# Designing an antibody Fv against a Chryseobacterium YceI-like protein

The target is a lipid/polyisoprenoid-binding YceI-like domain-containing protein from Chryseobacterium.

Target sequence (residues cited without a prefix): MKIDKIKDSLAEKISNDYGTWHTVLNNTQSKNYVCNHWKVEINPRDIEIDIPNGTFSANDGFFSSNVKLGSSSDEKDIFYNKAFTAKGKFEFETKFDNASSLKIGEIDIEIEIDIF

Starting Fv (heavy chain H: and light chain L:, each numbered sequentially): VH: QVQLTESGPGLVAPSQSLSITCTVSGFSITDNDLHWVRQPPGKGLEWLVVIYGNDIKRYNSALKSRLSISKDNSKSQVFLKMNSLQTDDTAMYYCARLRVKHYWGQGTTLTVSS VL: DIELTQSPATLSVTPGDSVSLSCRASQSDRATMHWYQQKSHESPRLLIKYGSYLESGIPSRFSGSGSGTDFTLSINSVETEDFGMYFCQQNMFFTGTFGGGTKLEIK

A model of the two together, with the target as the first chain:
Amino acid sequence: MKIDKIKDSLAEKISNDYGTWHTVLNNTQSKNYVCNHWKVEINPRDIEIDIPNGTFSANDGFFSSNVKLGSSSDEKDIFYNKAFTAKGKFEFETKFDNASSLKIGEIDIEIEIDIF
Amino acid sequence: QVQLTESGPGLVAPSQSLSITCTVSGFSITDNDLHWVRQPPGKGLEWLVVIYGNDIKRYNSALKSRLSISKDNSKSQVFLKMNSLQTDDTAMYYCARLRVKHYWGQGTTLTVSS
Amino acid sequence: DIELTQSPATLSVTPGDSVSLSCRASQSDRATMHWYQQKSHESPRLLIKYGSYLESGIPSRFSGSGSGTDFTLSINSVETEDFGMYFCQQNMFFTGTFGGGTKLEIK
Repeated sequence: MKIDKIKDSLAEKISNDYGTWHTVLNNTQSKNYVCNHWKVEINPRDIEIDIPNGTFSANDGFFSSNVKLGSSSDEKDIFYNKAFTAKGKFEFETKFDNASSLKIGEIDIEIEIDIF
Repeated sequence: QVQLTESGPGLVAPSQSLSITCTVSGFSITDNDLHWVRQPPGKGLEWLVVIYGNDIKRYNSALKSRLSISKDNSKSQVFLKMNSLQTDDTAMYYCARLRVKHYWGQGTTLTVSS
Repeated sequence: DIELTQSPATLSVTPGDSVSLSCRASQSDRATMHWYQQKSHESPRLLIKYGSYLESGIPSRFSGSGSGTDFTLSINSVETEDFGMYFCQQNMFFTGTFGGGTKLEIK
């Protein structure tokens, strides 16, 4: 199994974990800003993994957000681009019929980002 | 195995509307953004619109008045509509995923001609 | 919308030449520029992501550099299969903007 495939899968799961990202954003939003539109990217090459321990870290993720000012009727959006770090644990899916198709199953992610 | 497949009408008369479908397998459109991109014959790539997993949409501002995008999560399909077609809308139309891993469909040709 | 300006529009070269293609963004931010190759009758093929990271399976004669507003795709010793169109692309501002393209053609 190639290390690059594991990193690709982790990058996808981190970027697409909308539940975790909603939680992070709700905990960091200020009263003056509403961050309802965002996306995340990670270059898989920036992910370090530890397969025996099932852990990973990524130190240079890309967070992009379209933020509206609080009570403003301004039609102009504010765009933020911020670095973030991610770390956590992952497990392989259990597959009984194909050893060559090992896939990342559940992941457990901690995100650190200074949006505001 | 990821696959993006576009399907559309092929030939449409001027002033009519385009409706094309992107069928997605290998990833979930509830978790991923999907783009439409077109390419007129012999010309470059022109980005049209994106729909995000949470249904937020962004449009090429020059074309916004004529474009709409929607999806059906249960069918894993994304739909592009374009109104008021003219002959210069003749192009190859692609659906694509453009982040982390990038995937493109094979494209579907639209010809706008009387 | 962000604008991406590619130059030159056309490069005519002999195989073995080394070339550089330019992409300039109208706004400066973190590097998220991607580079695509497109040959006739094919879908675009990702070459370089995030400014400088070579996509898996792409020959090492391709490289990317730059930051802020100025990005470069370099091809060291062009091979005959490299002729075609090259596009820069970014998606940090919630759009998937492409540059106008550079045609690489045989001299």

Nothing here is measured in an assay; all structures and outcomes are a model's predictions.

## 1. L:A31W and L:Y50R

Problem: The starting design is the current lead. How does it respond to L:A31W in CDR-L1 together with L:Y50R in CDR-L2?

Solution: The mutant ranks far lower and is dropped. In the lead, L:A31 only grazes F62, while L:Y50 lies against E41, I42 and N43. The mutant cannot be placed reliably, so its contacts are unknown. Losing the tyrosine ring may matter, as may the tryptophan's bulk.

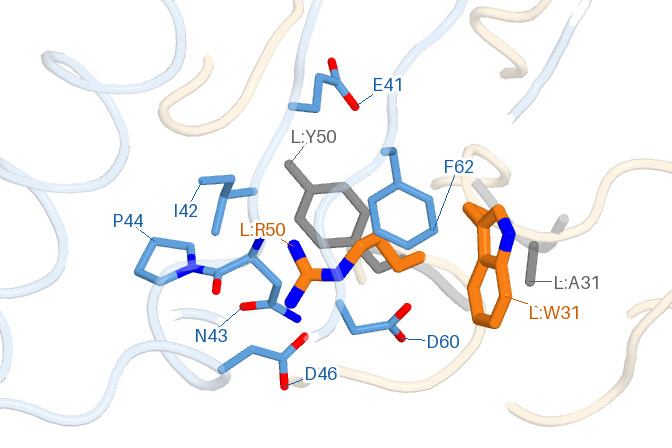
L:Y50R and L:A31W are laid onto the earlier pose, with old side chains gray, new ones orange and target residues, including E41, N43 and F62, blue. Each close-up shows one of several predicted models, with close polar atoms joined by dashes; the discussion ignores those that don't recur across predictions.

## 2. L:A31L and L:F93E

Problem: What follows from pairing L:A31L in CDR-L1 with L:F93E in CDR-L3?

Solution: This pair ranks higher and becomes the current lead. L:L31 packs against F62, which alanine hardly reaches, and L:E93 keeps the phenylalanine's contact with F79. H:R58 also gains packing on F79. A longer hydrophobic side chain plausibly suits the F62 ring, but neither change is tested alone.

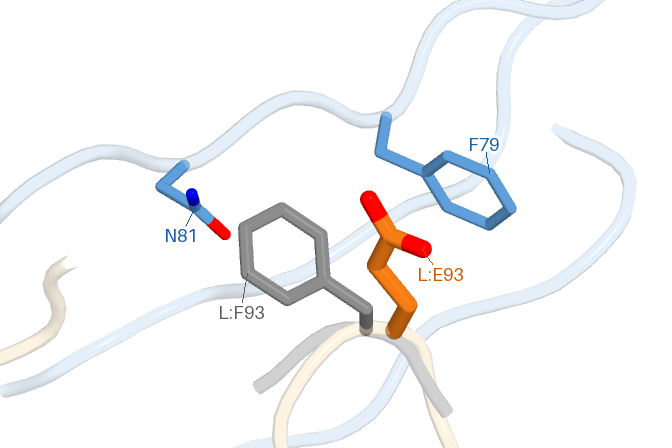
L:F93E is shown with F79 and N81.

## 3. L:Y50P and L:Y53W

Problem: How do two CDR-L2 changes, L:Y50P and L:Y53W, fare together?

Solution: They rank far lower, and the lead stands. There, L:Y50 covers E41 through P44, while L:Y53 hydrogen-bonds to D8 and rests on P44 and R45. No dependable pose emerges for the mutant. Proline removes a broad ring and restricts the backbone, making it a reasonable suspect, though tryptophan could contribute.

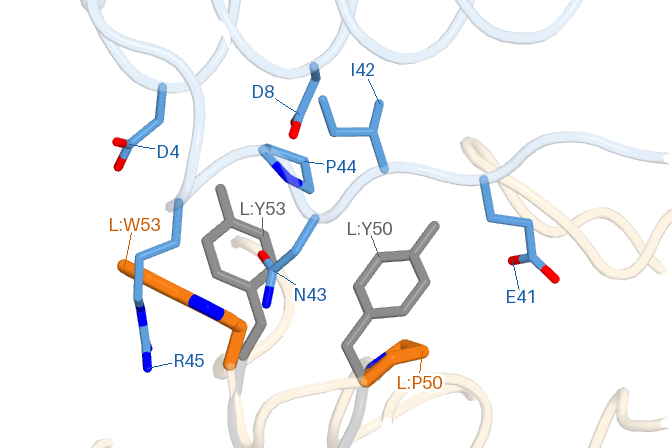
L:Y50P and L:Y53W are overlaid on the earlier pose beside D4, D8 and E41 through R45.

## 4. L:F94W

Problem: What does L:F94W, a larger aromatic in CDR-L3, do?

Solution: The ranking is about the same, so phenylalanine stays. L:F94 sits on the strand residues H37, W38, K39, S64, S65 and F79. Tryptophan trades H37 for N66 and adds a hydrogen bond to S64. Elsewhere, L:K49 gains a salt bridge to D8 and L:S52 loses its backbone bond to R45. These gains and losses may cancel.

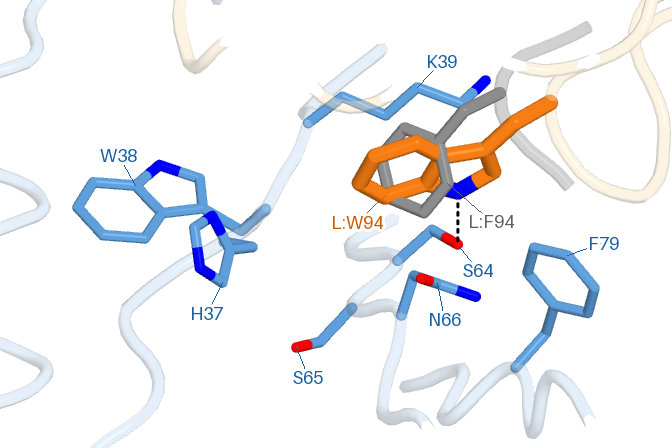
L:F94W appears among H37 through K39, S64 through N66, and F79.

## 5. H:N32S

Problem: Does shortening a polar CDR-H1 side chain with H:N32S matter?

Solution: The mutant ranks roughly level with the lead and is not adopted. Asparagine hydrogen-bonds to N16, whereas serine merely brushes Y18. L:F94 also loses its contact with H37. The bond from this position to N16 seems dispensable, perhaps because water can satisfy the same groups.

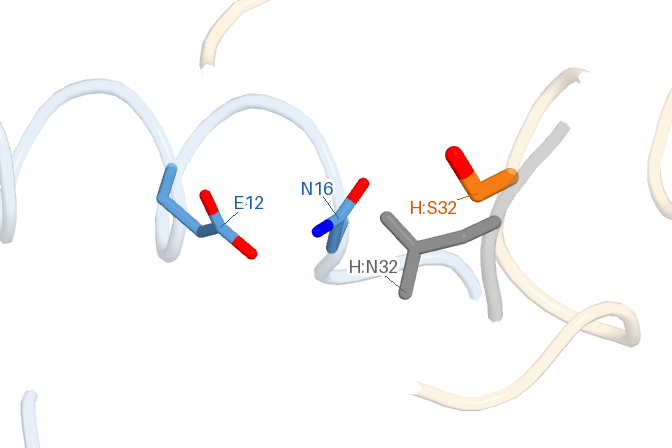
H:N32S is drawn with E12 and N16.

## 6. H:D31H

Problem: Where does the neighbouring CDR-H1 change H:D31H rank?

Solution: It ranks higher and is carried forward. Both residues pack against Y18 and bond to it through their backbone, so the local contacts do not explain the gain. An imidazole ring may suit the tyrosine better than a carboxylate does. A new backbone hydrogen bond from H:V100 to E41 could also help.

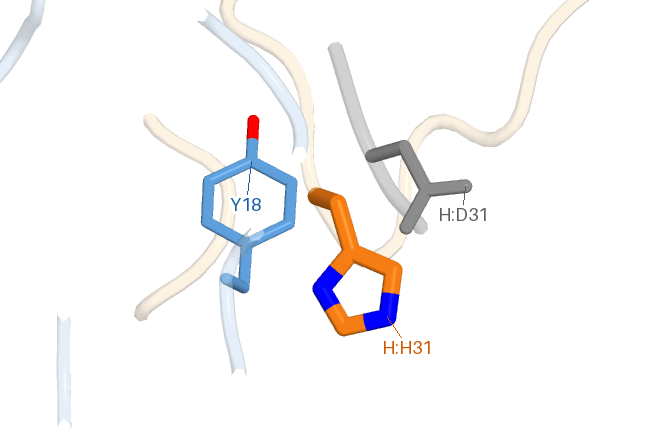
H:D31H is shown beside Y18.

## 7. L:S52G and L:F94L

Problem: What happens with L:S52G in CDR-L2 plus L:F94L in CDR-L3?

Solution: The result ranks far lower, and neither change is kept. In the lead, L:S52 hydrogen-bonds to R45, and L:F94 spans H37 through K39, S64 through N66, and F79. The mutant's placement is uncertain. Glycine lacks the hydroxyl and leucine the flat aromatic face, so either loss could be responsible.

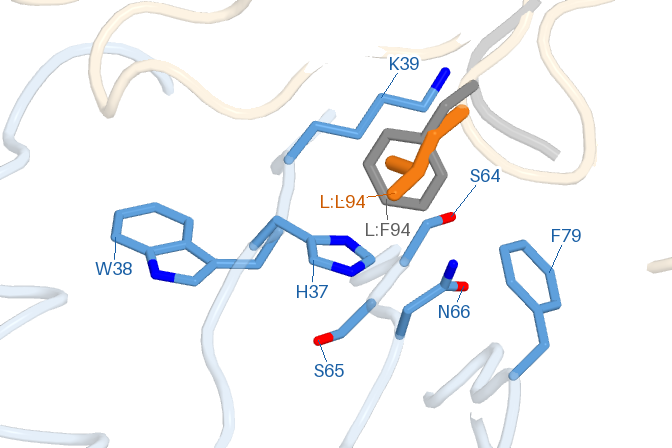
L:F94L is pictured with target residues including W38, K39, S64 and F79.

## 8. H:V100Y and L:Y50K

Problem: How does H:V100Y in CDR-H3, combined with L:Y50K in CDR-L2, compare with the current lead?

Solution: It ranks far lower and is set aside. H:V100 fits against the helix at A11 and E12, with its backbone bonded to E41. L:Y50 also bonds to E41 and lies along E41 through P44. The mutant has no trustworthy pose, so crowding at the helix and loss of the light-chain ring remain only possible causes.

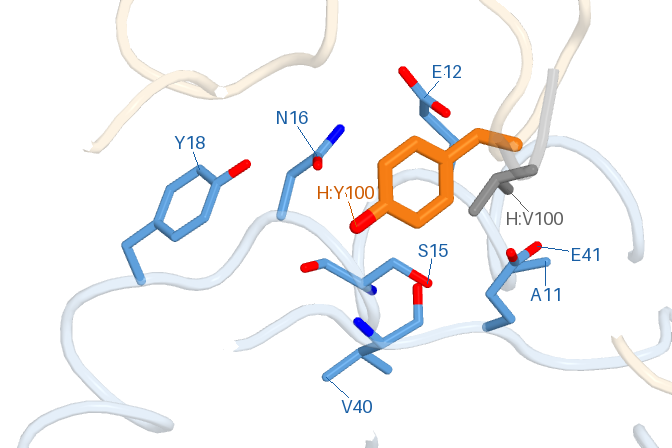
H:V100Y is laid onto the earlier pose near A11, E12, S15 and E41.

## 9. L:Y50L and L:S56E

Problem: What is the effect of L:Y50L and L:S56E, both in CDR-L2?

Solution: The mutant ranks far lower, leaving the lead unchanged. Leucine still touches E41 and N43 but gives up I42, P44 and the hydrogen bond to E41. L:S56 only skims K5 and D8, and glutamate makes no lasting contact. H:N54 loses its bond to the N36 backbone, and H:R99 its packing on K39 and E41. Leucine probably covers too little surface, although the added charge is not ruled out.

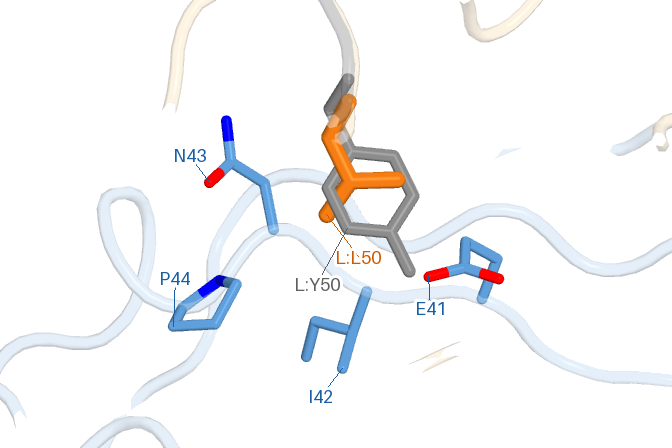
L:Y50L is shown with E41, I42, N43 and P44.

## 10. L:F94M

Problem: How does a flexible hydrophobic side chain fare in CDR-L3, with L:F94M?

Solution: It ranks lower, so L:F94 remains. Methionine keeps K39, S64 and S65 but loses H37, W38, N66 and F79. The backbone bond from H:H31 to Y18 also disappears. Since tryptophan is tolerated here, this patch appears to favor a broad aromatic surface over hydrophobicity alone.

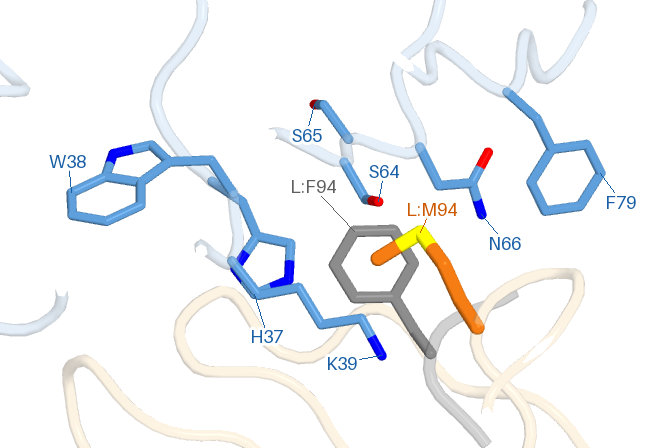
L:F94M appears with H37 through K39, S64 through N66, and F79.

## 11. H:K101G

Problem: What does H:K101G in CDR-H3 do to the ranking?

Solution: The glycine mutant ranks far lower and is discarded. Lysine lies against D8 and E12, while glycine has no stable contact, and the H:V100 backbone bond to E41 is lost. A long, positive side chain likely complements this acidic helix face. Glycine may also loosen the loop.

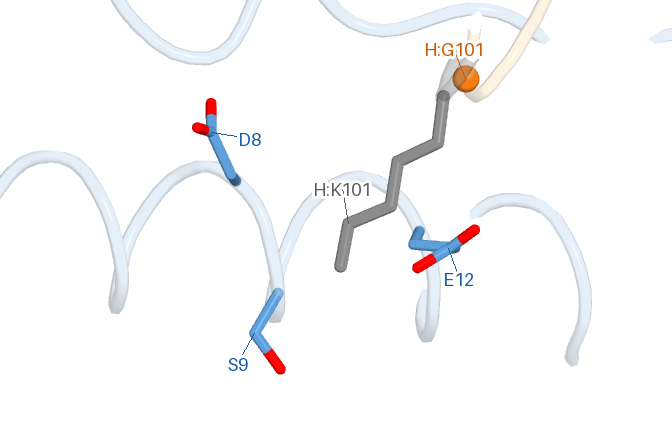
H:K101G is drawn beside D8, S9 and E12.

## 12. H:I56Y and H:K101R

Problem: What comes of combining H:I56Y in CDR-H2 with H:K101R in CDR-H3?

Solution: The combination ranks higher and takes over as the current lead. Tyrosine retains isoleucine's contact with H37 and adds packing and a hydrogen bond to N66. Where lysine simply rests on D8 and E12, arginine forms a salt bridge with D8, bonds to S9 and still touches E12.

Elsewhere, H:N54 switches its bond from the N36 backbone to H37, H:V100 gains packing on E41, L:D29 bonds to N81, and L:Y53 loses its bond to D8. Both new side chains plausibly help by reaching further polar partners, but their shares cannot be separated.

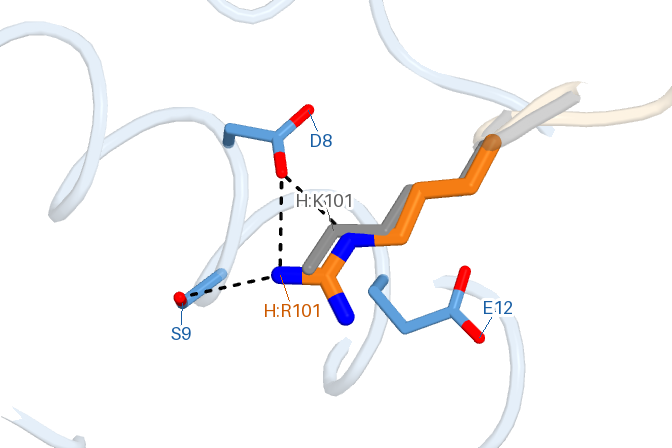
H:K101R is shown with D8, S9 and E12.

## 13. L:Y50K

Problem: How does the CDR-L2 change L:Y50K fare by itself?

Solution: It ranks lower, and tyrosine is retained. Lysine forms a salt bridge with D46 and bonds to the D60 backbone, but abandons the E41 hydrogen bond and the packing on E41 through P44 and F62. Other contacts shift too: H:Y52 gains a bond to K39, for example, while H:R58 leaves F79. The new polar links apparently cannot replace the ring's coverage.

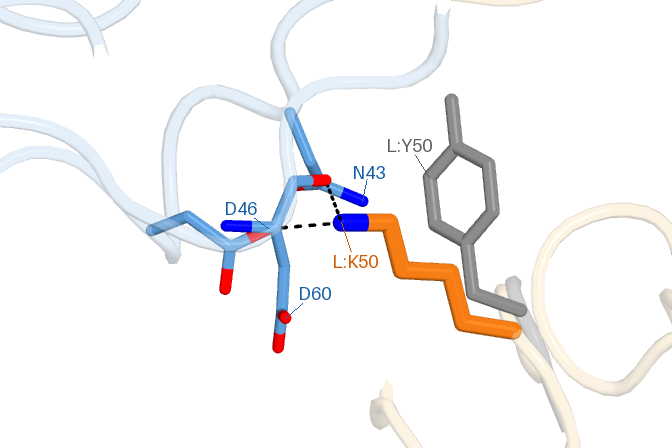
L:Y50K is shown near N43, D46 and D60, with the old binder laid onto the new pose.

## 14. L:Y53F

Problem: What happens when L:Y53F removes a hydroxyl from CDR-L2?

Solution: The rank hardly moves, and the lead is unchanged. Phenylalanine keeps P44 and R45 and also touches D4 and D8. Among other shifts, L:Y50 gains a backbone bond to N43, while those from H:V100 to E41 and L:S52 to R45 vanish. L:Y53 makes no hydrogen bond to the target in this lead, which may explain why its hydroxyl is expendable.

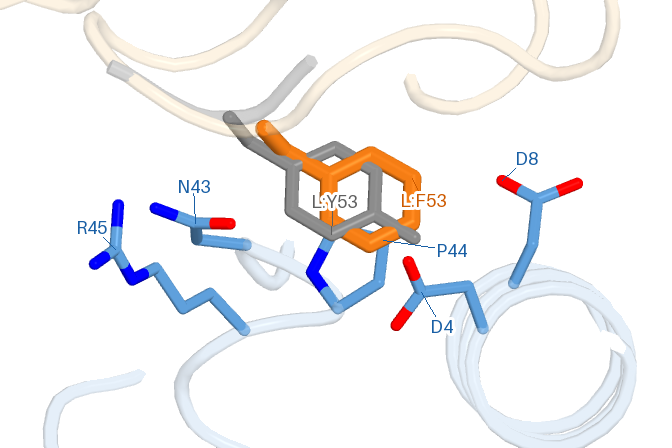
L:Y53F is pictured with D4, D8, N43, P44 and R45.

## 15. L:Y50R

Problem: Where does L:Y50R in CDR-L2 rank as a single change?

Solution: It ranks lower than the lead and is not kept. Arginine makes a salt bridge with E41 and bonds to the D60 backbone, but the tyrosine's packing is gone. Although L:L31 gains contact with F62, H:Y56 loses packing on N66, H:R58 leaves F79, and H:R101 loses its bond to S9. As with lysine, shape seems to count for more here than charge pairing.

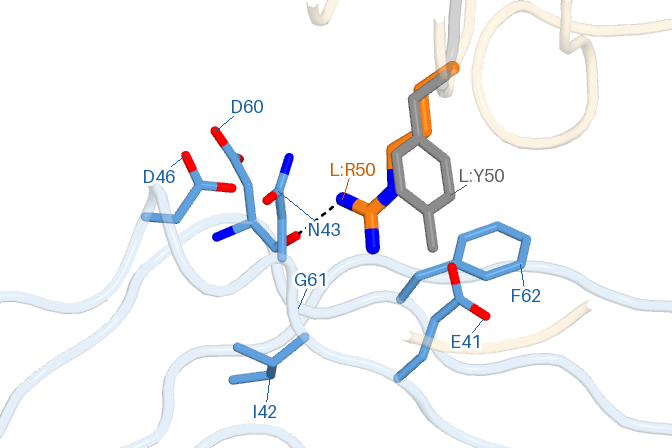
L:Y50R appears near E41, D46, D60 and F62, with the old binder overlaid on the new pose.

## 16. H:R101G

Problem: With arginine now at this CDR-H3 position, what does H:R101G do?

Solution: The mutant ranks lower, so arginine stays. Glycine keeps none of the contacts with D8, S9 and E12. H:V100 picks up S15 but loses its packing and backbone bond with E41, and H:R99 loses its bond to N16. This suggests that the long side chain also helps position its neighbours.

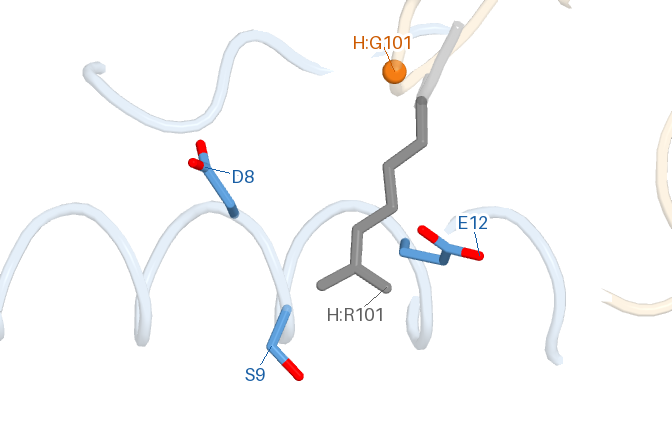
H:R101G is drawn with D8, S9 and E12.

## 17. H:R101G and L:S52E

Problem: What if H:R101G in CDR-H3 is joined by L:S52E in CDR-L2?

Solution: This mutant also ranks lower, and the lead holds. Neither new residue engages the target steadily, so arginine's helix contacts and serine's bonds to R45 are lost. L:L31 gains F62, but H:R99 loses its N16 bond, and H:V100 its A11 contact and E41 bond. Glutamate forms no salt bridge with R45 despite their opposite charges. Its own cost is unclear, since H:R101G alone already lowers the rank.

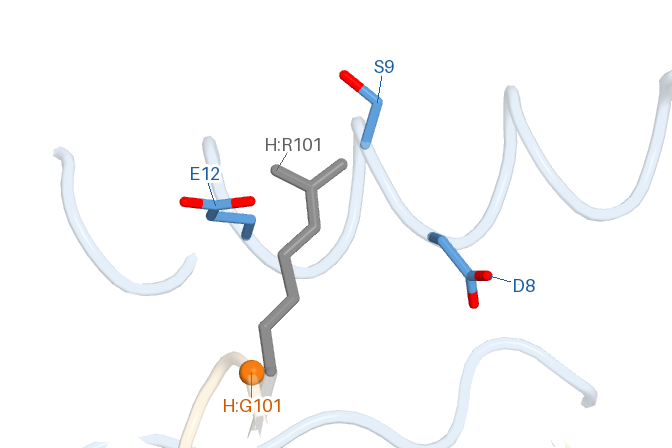
H:R101G in the double mutant is shown beside D8, S9 and E12.

## 18. H:R58I and H:V100N

Problem: How do H:R58I in CDR-H2 and H:V100N in CDR-H3 perform together?

Solution: They rank lower and are not adopted. Isoleucine loses arginine's contact with F79 and scarcely reaches H37. Asparagine bonds to S15 and the backbones of V40 and I42, replacing valine's packing on A11, E12 and E41 and its backbone bond to E41. Other bonds rearrange, with H:R99 losing V40 and H:R101 losing S9. The new bonds may not repay the lost packing, but either change could be the cause.

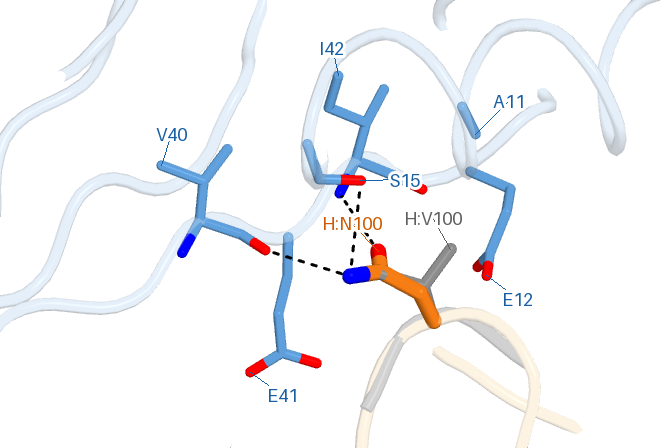
H:V100N appears among A11, E12, S15 and V40 through I42.

## What this target wants

The best design is mutant 12, which carries L:A31L, L:F93E, H:D31H, H:I56Y and H:K101R. It ranks far higher than the start, and its interface is predicted with confidence.

Final sequence: VH: QVQLTESGPGLVAPSQSLSITCTVSGFSITHNDLHWVRQPPGKGLEWLVVIYGNDYKRYNSALKSRLSISKDNSKSQVFLKMNSLQTDDTAMYYCARLRVRHYWGQGTTLTVSS VL: DIELTQSPATLSVTPGDSVSLSCRASQSDRLTMHWYQQKSHESPRLLIKYGSYLESGIPSRFSGSGSGTDFTLSINSVETEDFGMYFCQQNMEFTGTFGGGTKLEIK

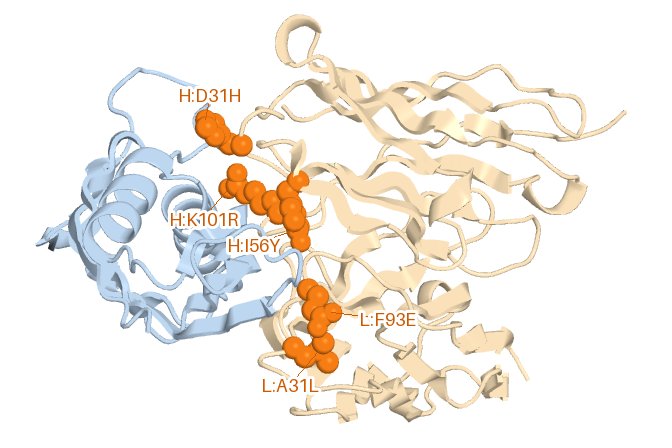
The whole final complex shows the target in pale blue, the binder in pale orange and the side chains that differ from the start as orange spheres.

The clearest predicted preferences are at three positions. L:Y50 favors tyrosine, which covers E41 through P44 and bonds to E41. L:F94 favors a broad aromatic on the strands around W38, S64 and F79, with tryptophan about as good. H:R101 favors a long, positive side chain facing D8 and E12.

Around them, the predictions favor H:H31 against Y18. They also support H:Y56 at H37 and N66, L:L31 near F62 and L:E93 at F79, though only as parts of paired changes. Compact H:V100 against the helix and L:S52 bonded to R45 look worth keeping, on similarly indirect evidence. The modelled salt bridges from H:R97 to E12 and L:R30 to D60, and the hydrogen bonds of H:R99, also carry the interface, but those residues are never varied. H:N32S and L:Y53F make little difference.

The predictions disfavor glycine in place of H:R101, non-aromatic replacements for L:Y50 or L:F94, and giving up broad packing for a new salt bridge or hydrogen bond.